User: The target is a STAS/SEC14 domain-containing protein from Sphingomonadaceae.

Target sequence: MISVSYEEESGIVCTIASGLASVEEFEAYMPRAVELMQRSRARHGRSLHLVDAADNPVQARDTFDHITEVSSPAMEDEDRCAVIVHSTLARMQINRMGDSFVRRFFADREEARTWLLDEAQAEVGQ

Starting nanobody, numbered sequentially: EVQLQESGGGLVQAGGSLRLSCAASGSISDYNILGWYRQAPGKQREVVAVIFTGGITAYVDSVKGRFTISRDNAKNTVYLQMNSLKPEDTAVYYCNVWKKGMRGEGEWGKGTLVTVSS

The two are predicted to dock like this:
Amino acid sequence: MISVSYEEESGIVCTIASGLASVEEFEAYMPRAVELMQRSRARHGRSLHLVDAADNPVQARDTFDHITEVSSPAMEDEDRCAVIVHSTLARMQINRMGDSFVRRFFADREEARTWLLDEAQAEVGQ
Amino acid sequence: EVQLQESGGGLVQAGGSLRLSCAASGSISDYNILGWYRQAPGKQREVVAVIFTGGITAYVDSVKGRFTISRDNAKNTVYLQMNSLKPEDTAVYYCNVWKKGMRGEGEWGKGTLVTVSS
Repeated sequence: MISVSYEEESGIVCTIASGLASVEEFEAYMPRAVELMQRSRARHGRSLHLVDAADNPVQARDTFDHITEVSSPAMEDEDRCAVIVHSTLARMQINRMGDSFVRRFFADREEARTWLLDEAQAEVGQ
Repeated sequence: EVQLQESGGGLVQAGGSLRLSCAASGSISDYNILGWYRQAPGKQREVVAVIFTGGITAYVDSVKGRFTISRDNAKNTVYLQMNSLKPEDTAVYYCNVWKKGMRGEGEWGKGTLVTVSS
């Protein structure tokens, strides 16, 4: 299961990822995720994305490859993603998605959120 | 960077079809995400459909199976084929293009009105 929402006051995009996802579930999630990332970029000059993956297992290879293929073109260098993850194996899988942007891993939601808000103040590249 | 102009909107009865076009003033082949959005009276603009680099498409549930997004890079045009229209689809429809390196939300068109009568 994967879902997305938006914190209006902070401009943070919030994703909850739990359990095994299908390609179909991920595709249904992406239009709203794209929309909210655009909204975050409009407010901060970069998207601020909090991903709660605390209950996210290692995904099936085909699903992970699809997520990577679709996600990579949708991100840019100035975006910031904080991932809440407890499983070492899930963290290693997520870390293999490749990076045009900064992704940081956290065990604690408040630390993740604080980091994102600090990054909102950072100078956007020229 | 590019300018976008939507066309093809109009008044249609429920159950009908319309095809929207979004003509770009320059090449769209380098854009990573092309999308159609809509804004109903008194509501926020919302995504309808997106097409990614490589041709993968995705739709919100309310239009899945009824709407089809496509692109023609040779004509620098994005399309939205809308079938089985409902009064709830009444809105101003906007196209959007975004690519890596663009700050903010990318480029928006000026919109085209679609009215679906019951």

Reply: The structures and binding effects here may be plausible, but all are computed and none is measured.

User: The first trial is I56L/K100V. The binder's Ile56 rests on target Val70, while Lys100 hydrogen-bonds to the Ser72 backbone and touches Pro73 and Glu76. What happens?

Reply: The pair is predicted to weaken binding greatly, and no reliable pose emerges. Valine lacks lysine's reach and its positive charge beside the target's acidic Glu76, a plausible cause, though Leu56 may contribute.

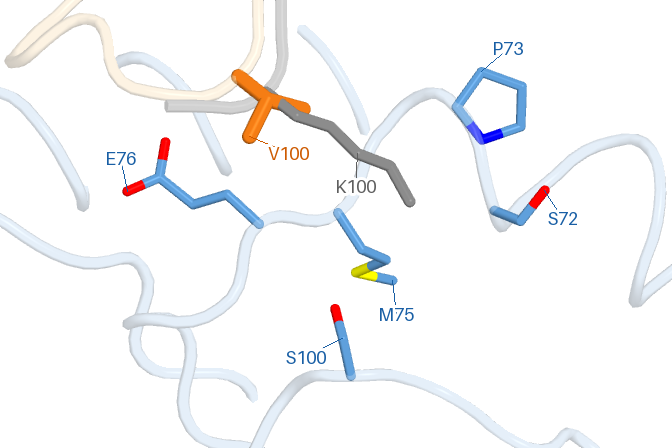
K100V beside target Ser72, Pro73, Met75 and Glu76, with the old side chain gray, the new one orange and target residues blue. The close-ups each come from a single predicted structure, whose polar contacts are dashed; only those that persist from model to model count as bonds in the text.

User: What about I33L/F52W/G104K? Ile33 contacts target Val34 and Ala74, Phe52 meets Met30, Val34 and Val70, and Gly104 grazes Arg41 and Ala42.

Reply: This is expected to hurt badly, leaving the binder's placement uncertain. Tryptophan may be too large for that hydrophobic patch, and lysine brings a positive charge near the target's Arg41, but the effects cannot be separated.

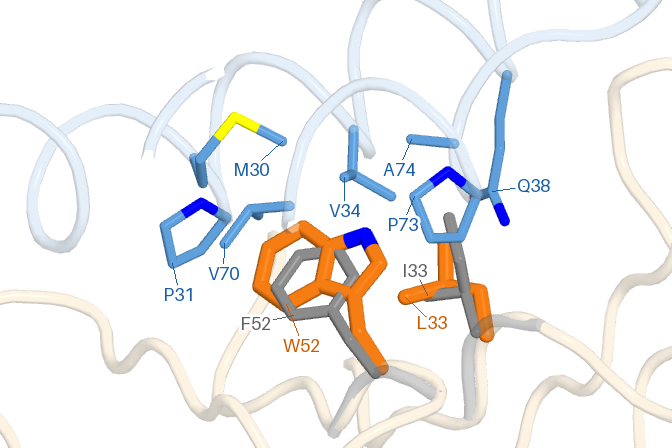
F52W and I33L overlaid on the earlier pose, near target Met30, Val34, Val70 and Ala74.

User: Next is F52L/K100L/R103L. Phe52 and Lys100 have the contacts already described, and Arg103 touches target Val124.

Reply: The variant is far inferior by the score, with no dependable model of the complex. Leucine at 100 can neither donate a side-chain hydrogen bond nor complement the target's Glu76, so losing lysine is again a suspect.

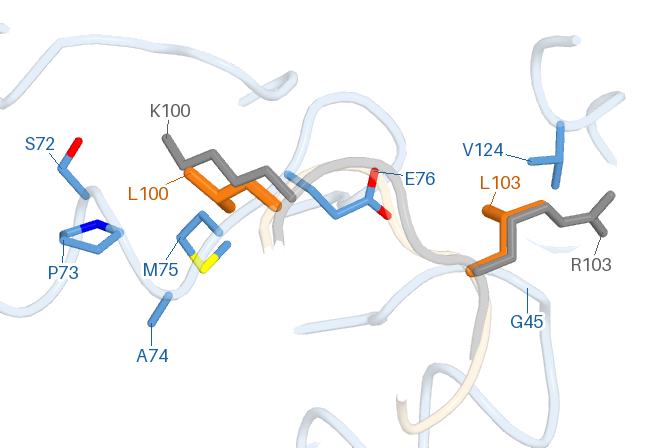
K100L and R103L overlaid on the earlier pose, near target Ser72, Glu76 and Val124.

User: And N32W/R103W/E105M? Asn32 lies against target Pro73 and Arg103 against Val124. Glu105 contacts Gln38 and Ala42, and its backbone hydrogen-bonds to Gln38.

Reply: These are predicted to destabilize the complex severely, and no clear pose remains. Bulky tryptophans and the loss of a polar side chain near the target's Gln38 are all candidate causes.

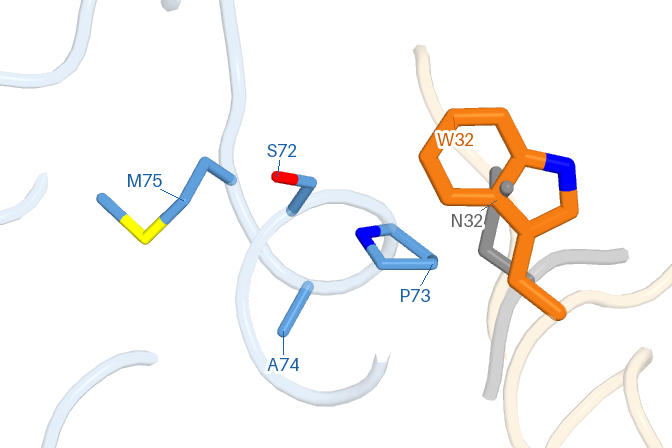
N32W near target Ser72, Pro73, Ala74 and Met75.

User: How does K100E/R103S fare? It replaces the lysine by target Ser72, Pro73 and Glu76, and the arginine by Val124.

Reply: It is predicted to weaken binding. Glu100 still touches target Glu76, but loses the Ser72 bond and sits close to Asp77, while Ser103 has no lasting contact. Charge repulsion probably outweighs the new hydrogen bonds from binder Asn32 to the Pro73 backbone and from the Gly101 backbone to Glu76.

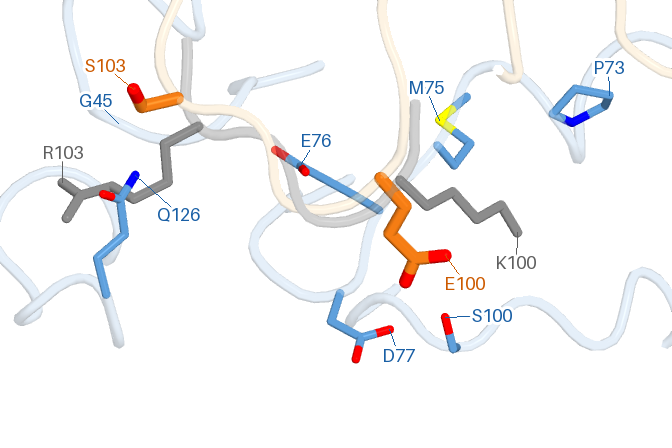
K100E and R103S with target Pro73, Glu76 and Asp77 among the residues drawn.

User: Consider F52L/T53S/Y59V. Phe52 sits on target Met30, Val34 and Val70, Thr53 just brushes Pro73, and Tyr59 just brushes Pro31.

Reply: This set is expected to help, and it becomes the working design. Leu52 keeps target Met30 and Val70 but gives up Val34, Ser53 settles against Pro73, and Val59 remains peripheral. Smaller side chains may let CDR2 seat more comfortably, though none can be credited alone. F52L also appeared in the third trial, which suggests its partners caused that loss.

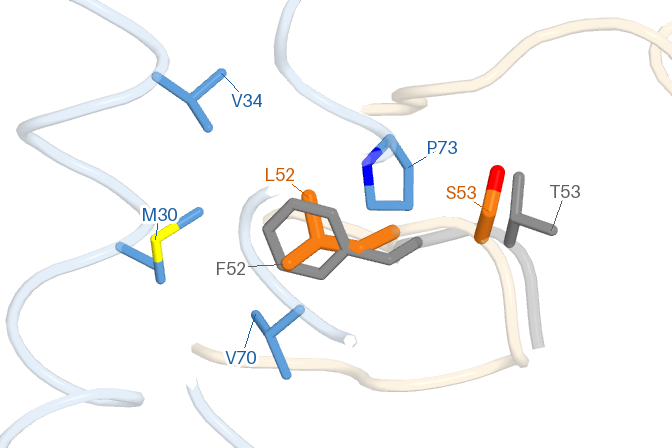
F52L and T53S near target Met30, Val34, Val70 and Pro73.

User: From there, what does V59M/R103Y/E105M do? Val59 skims target Pro31, Arg103 now skims Gly45, and Glu105 contacts Gln38 and Ala42.

Reply: It is predicted to be very damaging. Met59 only grazes target Glu27 and Pro31, Tyr103 finds no steady partner, and Met105 keeps Gln38 but loses Ala42. Elsewhere, binder Asn96 loses its hydrogen bond to Gln38, and Lys100 lets go of Ser72 and Glu76. The substitutions may shift CDR3 as a whole.

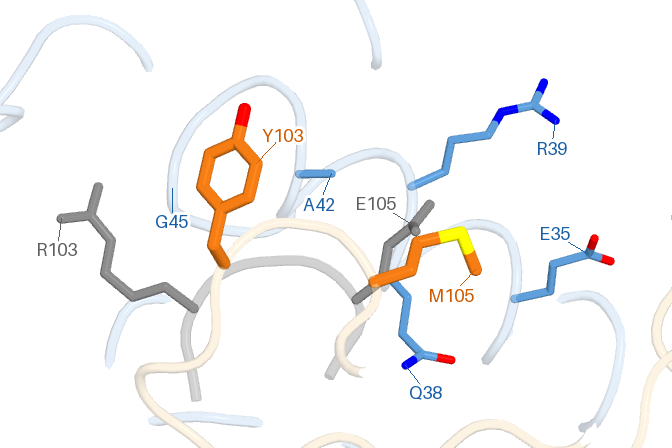
E105M and R103Y near target Gln38, Arg39, Ala42 and Gly45.

User: What of S53N/G101S? Ser53 rests against target Pro73, and Gly101 lightly touches Glu76.

Reply: By the score, it is inferior to the working design. Asn53 keeps target Pro73, while Ser101 has no consistent contact. Binder Ile33 and Trp98 lose Ala74, and Asn96 loses its Gln38 bond. In exchange, Leu52 reaches Ala74, Val60 reaches Pro31 and Trp98 reaches Gln38. This looks like a less favorable seating, with no obvious single cause.

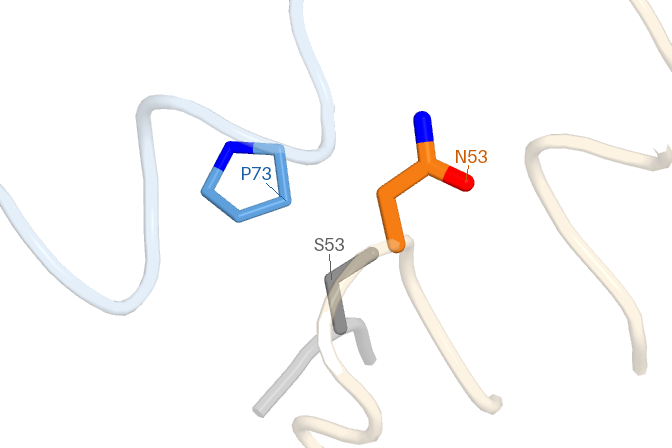
S53N beside target Pro73.

User: Now I56E/K100D. Ile56 lies on target Val70. Lys100 hydrogen-bonds to the backbones of Ser72 and Met75 and contacts Pro73 and Glu76.

Reply: Binding is predicted to weaken sharply, and the model cannot place the binder reliably. Both substitutions look ill-suited: one puts a charge against hydrophobic Val70, and the other puts an acid near the target's Glu76 and Asp77.

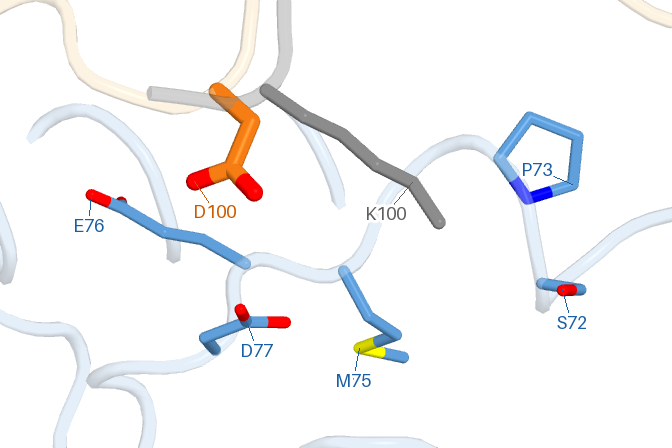
K100D near target Ser72, Met75, Glu76 and Asp77.

User: And L52Y/G104L? Leu52 contacts target Met30 and Val70, while Gly104 sits at the fringe of Gln38, Arg41 and Ala42.

Reply: A large destabilization is predicted, without a trustworthy pose. Like tryptophan earlier, tyrosine may overfill the space at 52. Both came with a substitution at Gly104, however, so that remains an inference.

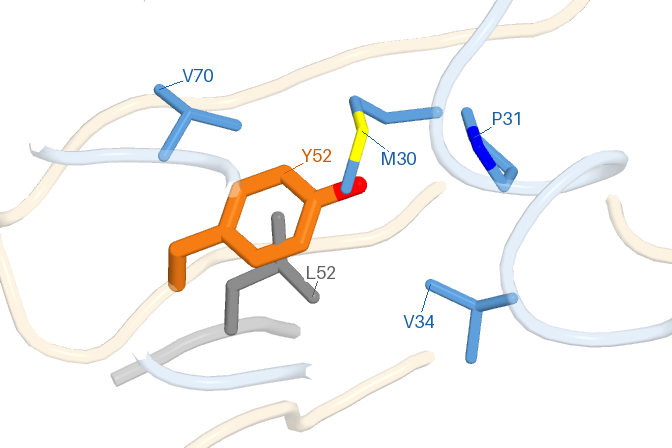
L52Y near target Met30, Pro31, Val34 and Val70.

User: Next comes S53D/W98F/G101L. Ser53 touches target Pro73, Trp98 spans Arg41, Ala74 and Glu76, and Gly101 grazes Glu76.

Reply: The combination is expected to hurt greatly and yields no settled binding mode. Phenylalanine may be too small to bridge the target's two helices as tryptophan does, though either partner could also be responsible.

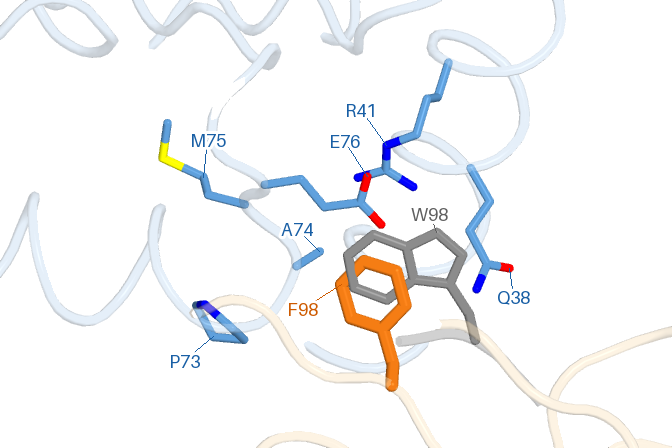
W98F among target Gln38, Arg41, Ala74 and Glu76.

User: How about I56S/G101L/G104S? Ile56 covers target Val70, Gly101 brushes Glu76, and Gly104 brushes Gln38, Arg41 and Ala42.

Reply: This too is far inferior by the score, with the pose unresolved. Serine offers the target's Val70 little hydrophobic surface, and replacing both glycines may change how CDR3 bends.

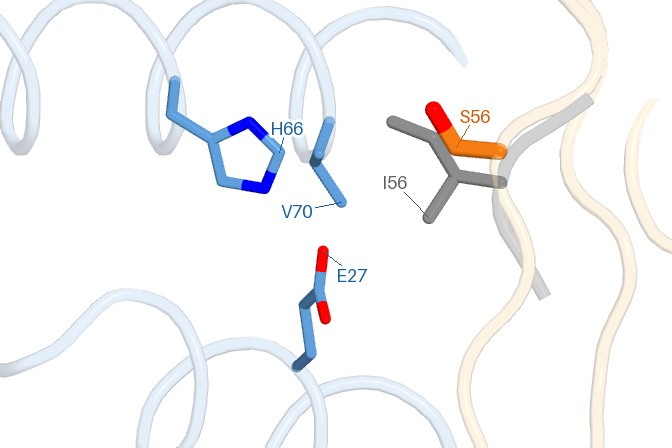
I56S near target Glu27, His66 and Val70.

User: What does G101L/G104Y do, changing only those glycines at the edges of target Glu76 and of Gln38, Arg41 and Ala42?

Reply: It is predicted to be highly damaging. The Leu101 backbone hydrogen-bonds to target Glu76 and Tyr104 rests on Ala42, but binder Trp98 loses Glu76 and Asn96 loses its Gln38 bond. Large hydrophobic groups here may gain local contacts while displacing the rest of the loop.

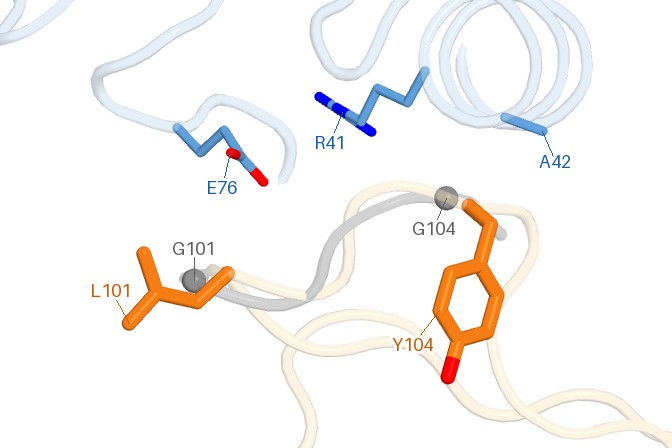
G104Y and G101L near target Arg41, Ala42 and Glu76.

User: Then L52V/E105D. Leu52 lies on target Met30 and Val70, and Glu105 on Gln38 and Ala42.

Reply: The pair is predicted to be tolerated, with no clear gain, so the working design stays. Val52 keeps target Val70 and trades Met30 for Pro73. Asp105 keeps both neighbors and adds a backbone hydrogen bond to Gln38. Binder Tyr37 loses its Gln38 bond, but Val50 reaches Val34, Ile56 reaches Met30, and Asn32 bonds to the Pro73 backbone. The shorter side chains preserve the chemistry, and nearby residues seem to compensate.

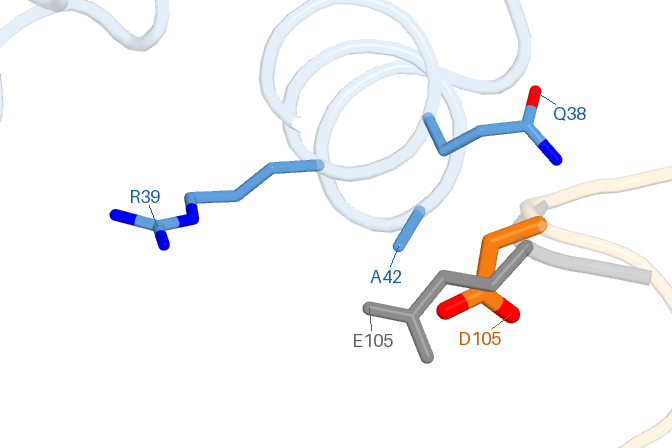
E105D near target Gln38, Arg39 and Ala42.

User: What about I33T/G104D? Ile33 contacts target Val34 and Ala74, and Gly104 skirts Gln38, Arg41 and Ala42.

Reply: Little change in binding is expected, and neither substitution is kept. Thr33 holds target Val34 but loses Ala74, while Asp104 stays as marginal as glycine. So 104 need not be glycine, and the target's nearby Arg41 may make an acid acceptable.

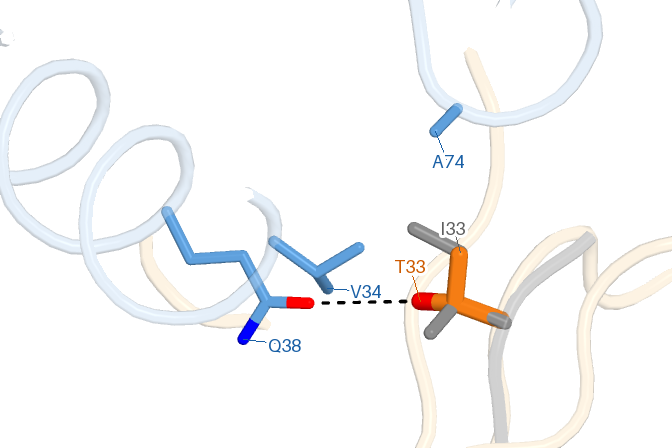
I33T near target Val34, Gln38 and Ala74.

User: And I56F/R103S? Ile56 sits on target Val70, and Arg103 makes glancing contact with Gly45.

Reply: This is predicted to strengthen binding, and it becomes the working design. Phe56 keeps target Val70 and extends to Glu27 and Met30, while Ser103 has no steady contact. Binder Ser53 eases off Pro73, and Asn96 loses its Gln38 bond, so that bond alone is unlikely to explain earlier losses. The ring's wider coverage is the likeliest benefit, although it is not tested alone.

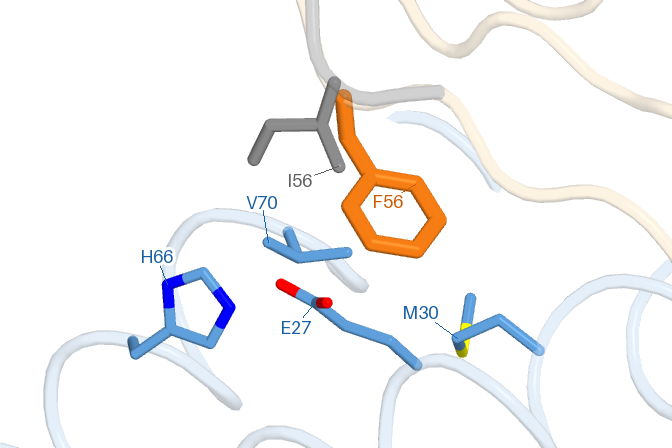
I56F near target Glu27, Met30, His66 and Val70.

User: What happens with S53E/G101R? Ser53 now only grazes target Pro73, and the Gly101 backbone hydrogen-bonds to Glu76.

Reply: The result is about level by the score, and the working design stands. Glu53 lies against target Pro73, and Arg101 keeps the backbone bond without forming a salt bridge. Arginine may suit these acidic surroundings better than leucine or serine, but the contacts do not establish that.

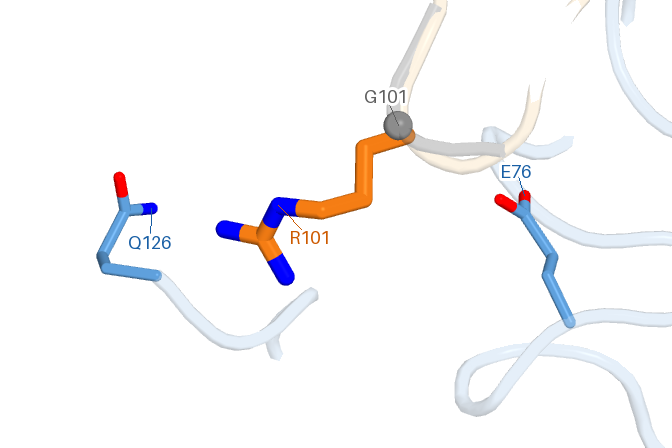
G101R with target Glu76 and Gln126.

User: How does V50D/G104L fare? Val50 rests on target Pro31, and Gly104 borders Gln38, Arg41 and Ala42.

Reply: It is expected to hurt severely, and no credible pose is found. Burying an acid against the target's Pro31 is probably costly, and Leu104 has already appeared in another heavily penalized variant.

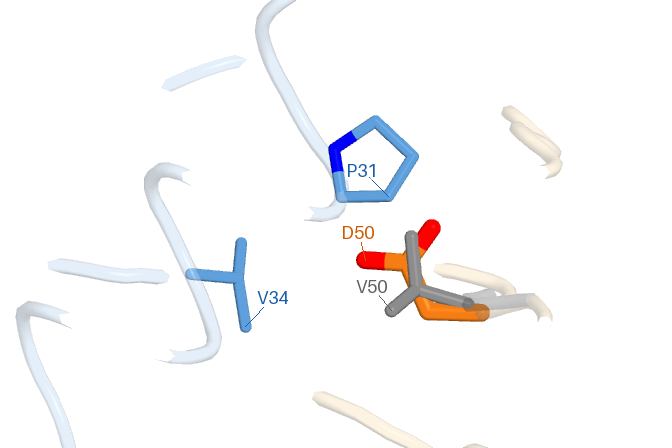
V50D overlaid on the earlier pose, near target Pro31 and Val34.

User: Which design comes out best overall, and what does this target want from a binder?

Reply: The best carries F52L/T53S/I56F/Y59V/R103S. It is superior to the start by the score, and its interface is predicted with confidence.

Final sequence: EVQLQESGGGLVQAGGSLRLSCAASGSISDYNILGWYRQAPGKQREVVAVILSGGFTAVVDSVKGRFTISRDNAKNTVYLQMNSLKPEDTAVYYCNVWKKGMSGEGEWGKGTLVTVSS

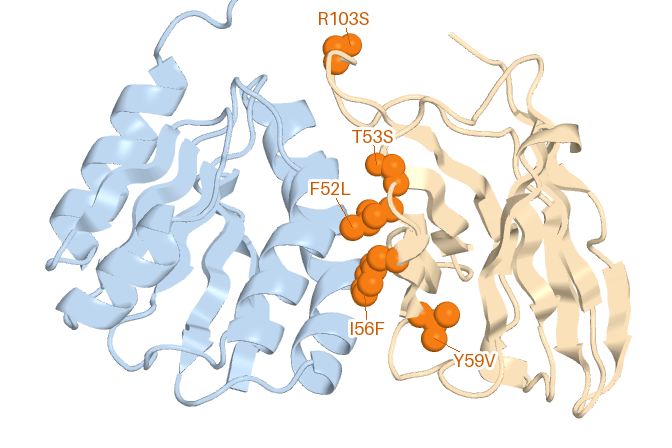
The whole final complex, with the target pale blue, the binder pale orange and side chains that differ from the start as orange spheres.

The predictions favor hydrophobic cover for the target's Met30, Pro31, Val34 and Val70. That means an aromatic ring at binder position 56 and a modest aliphatic residue at 52, supported by Ile33, Val50 and Ala58. Framework Tyr37 and Val47 meet target Glu35, with Val47 supplying a backbone hydrogen bond.

In CDR3, they favor Trp98 across target Gln38, Arg41 and Glu76, a positive Lys100 by Pro73 and Glu76, and an acidic residue at 105 beside Gln38. Glycine or arginine at 101 keeps a backbone bond to Glu76, glycine or aspartate suits 104, and serine suffices at 103.

They disfavor replacing Lys100, acids or small polar residues at 50 or 56, tyrosine or tryptophan at 52, methionine at 105, and bulky hydrophobic groups at 101 or 104. Since every trial combines substitutions, each of these preferences is an inference.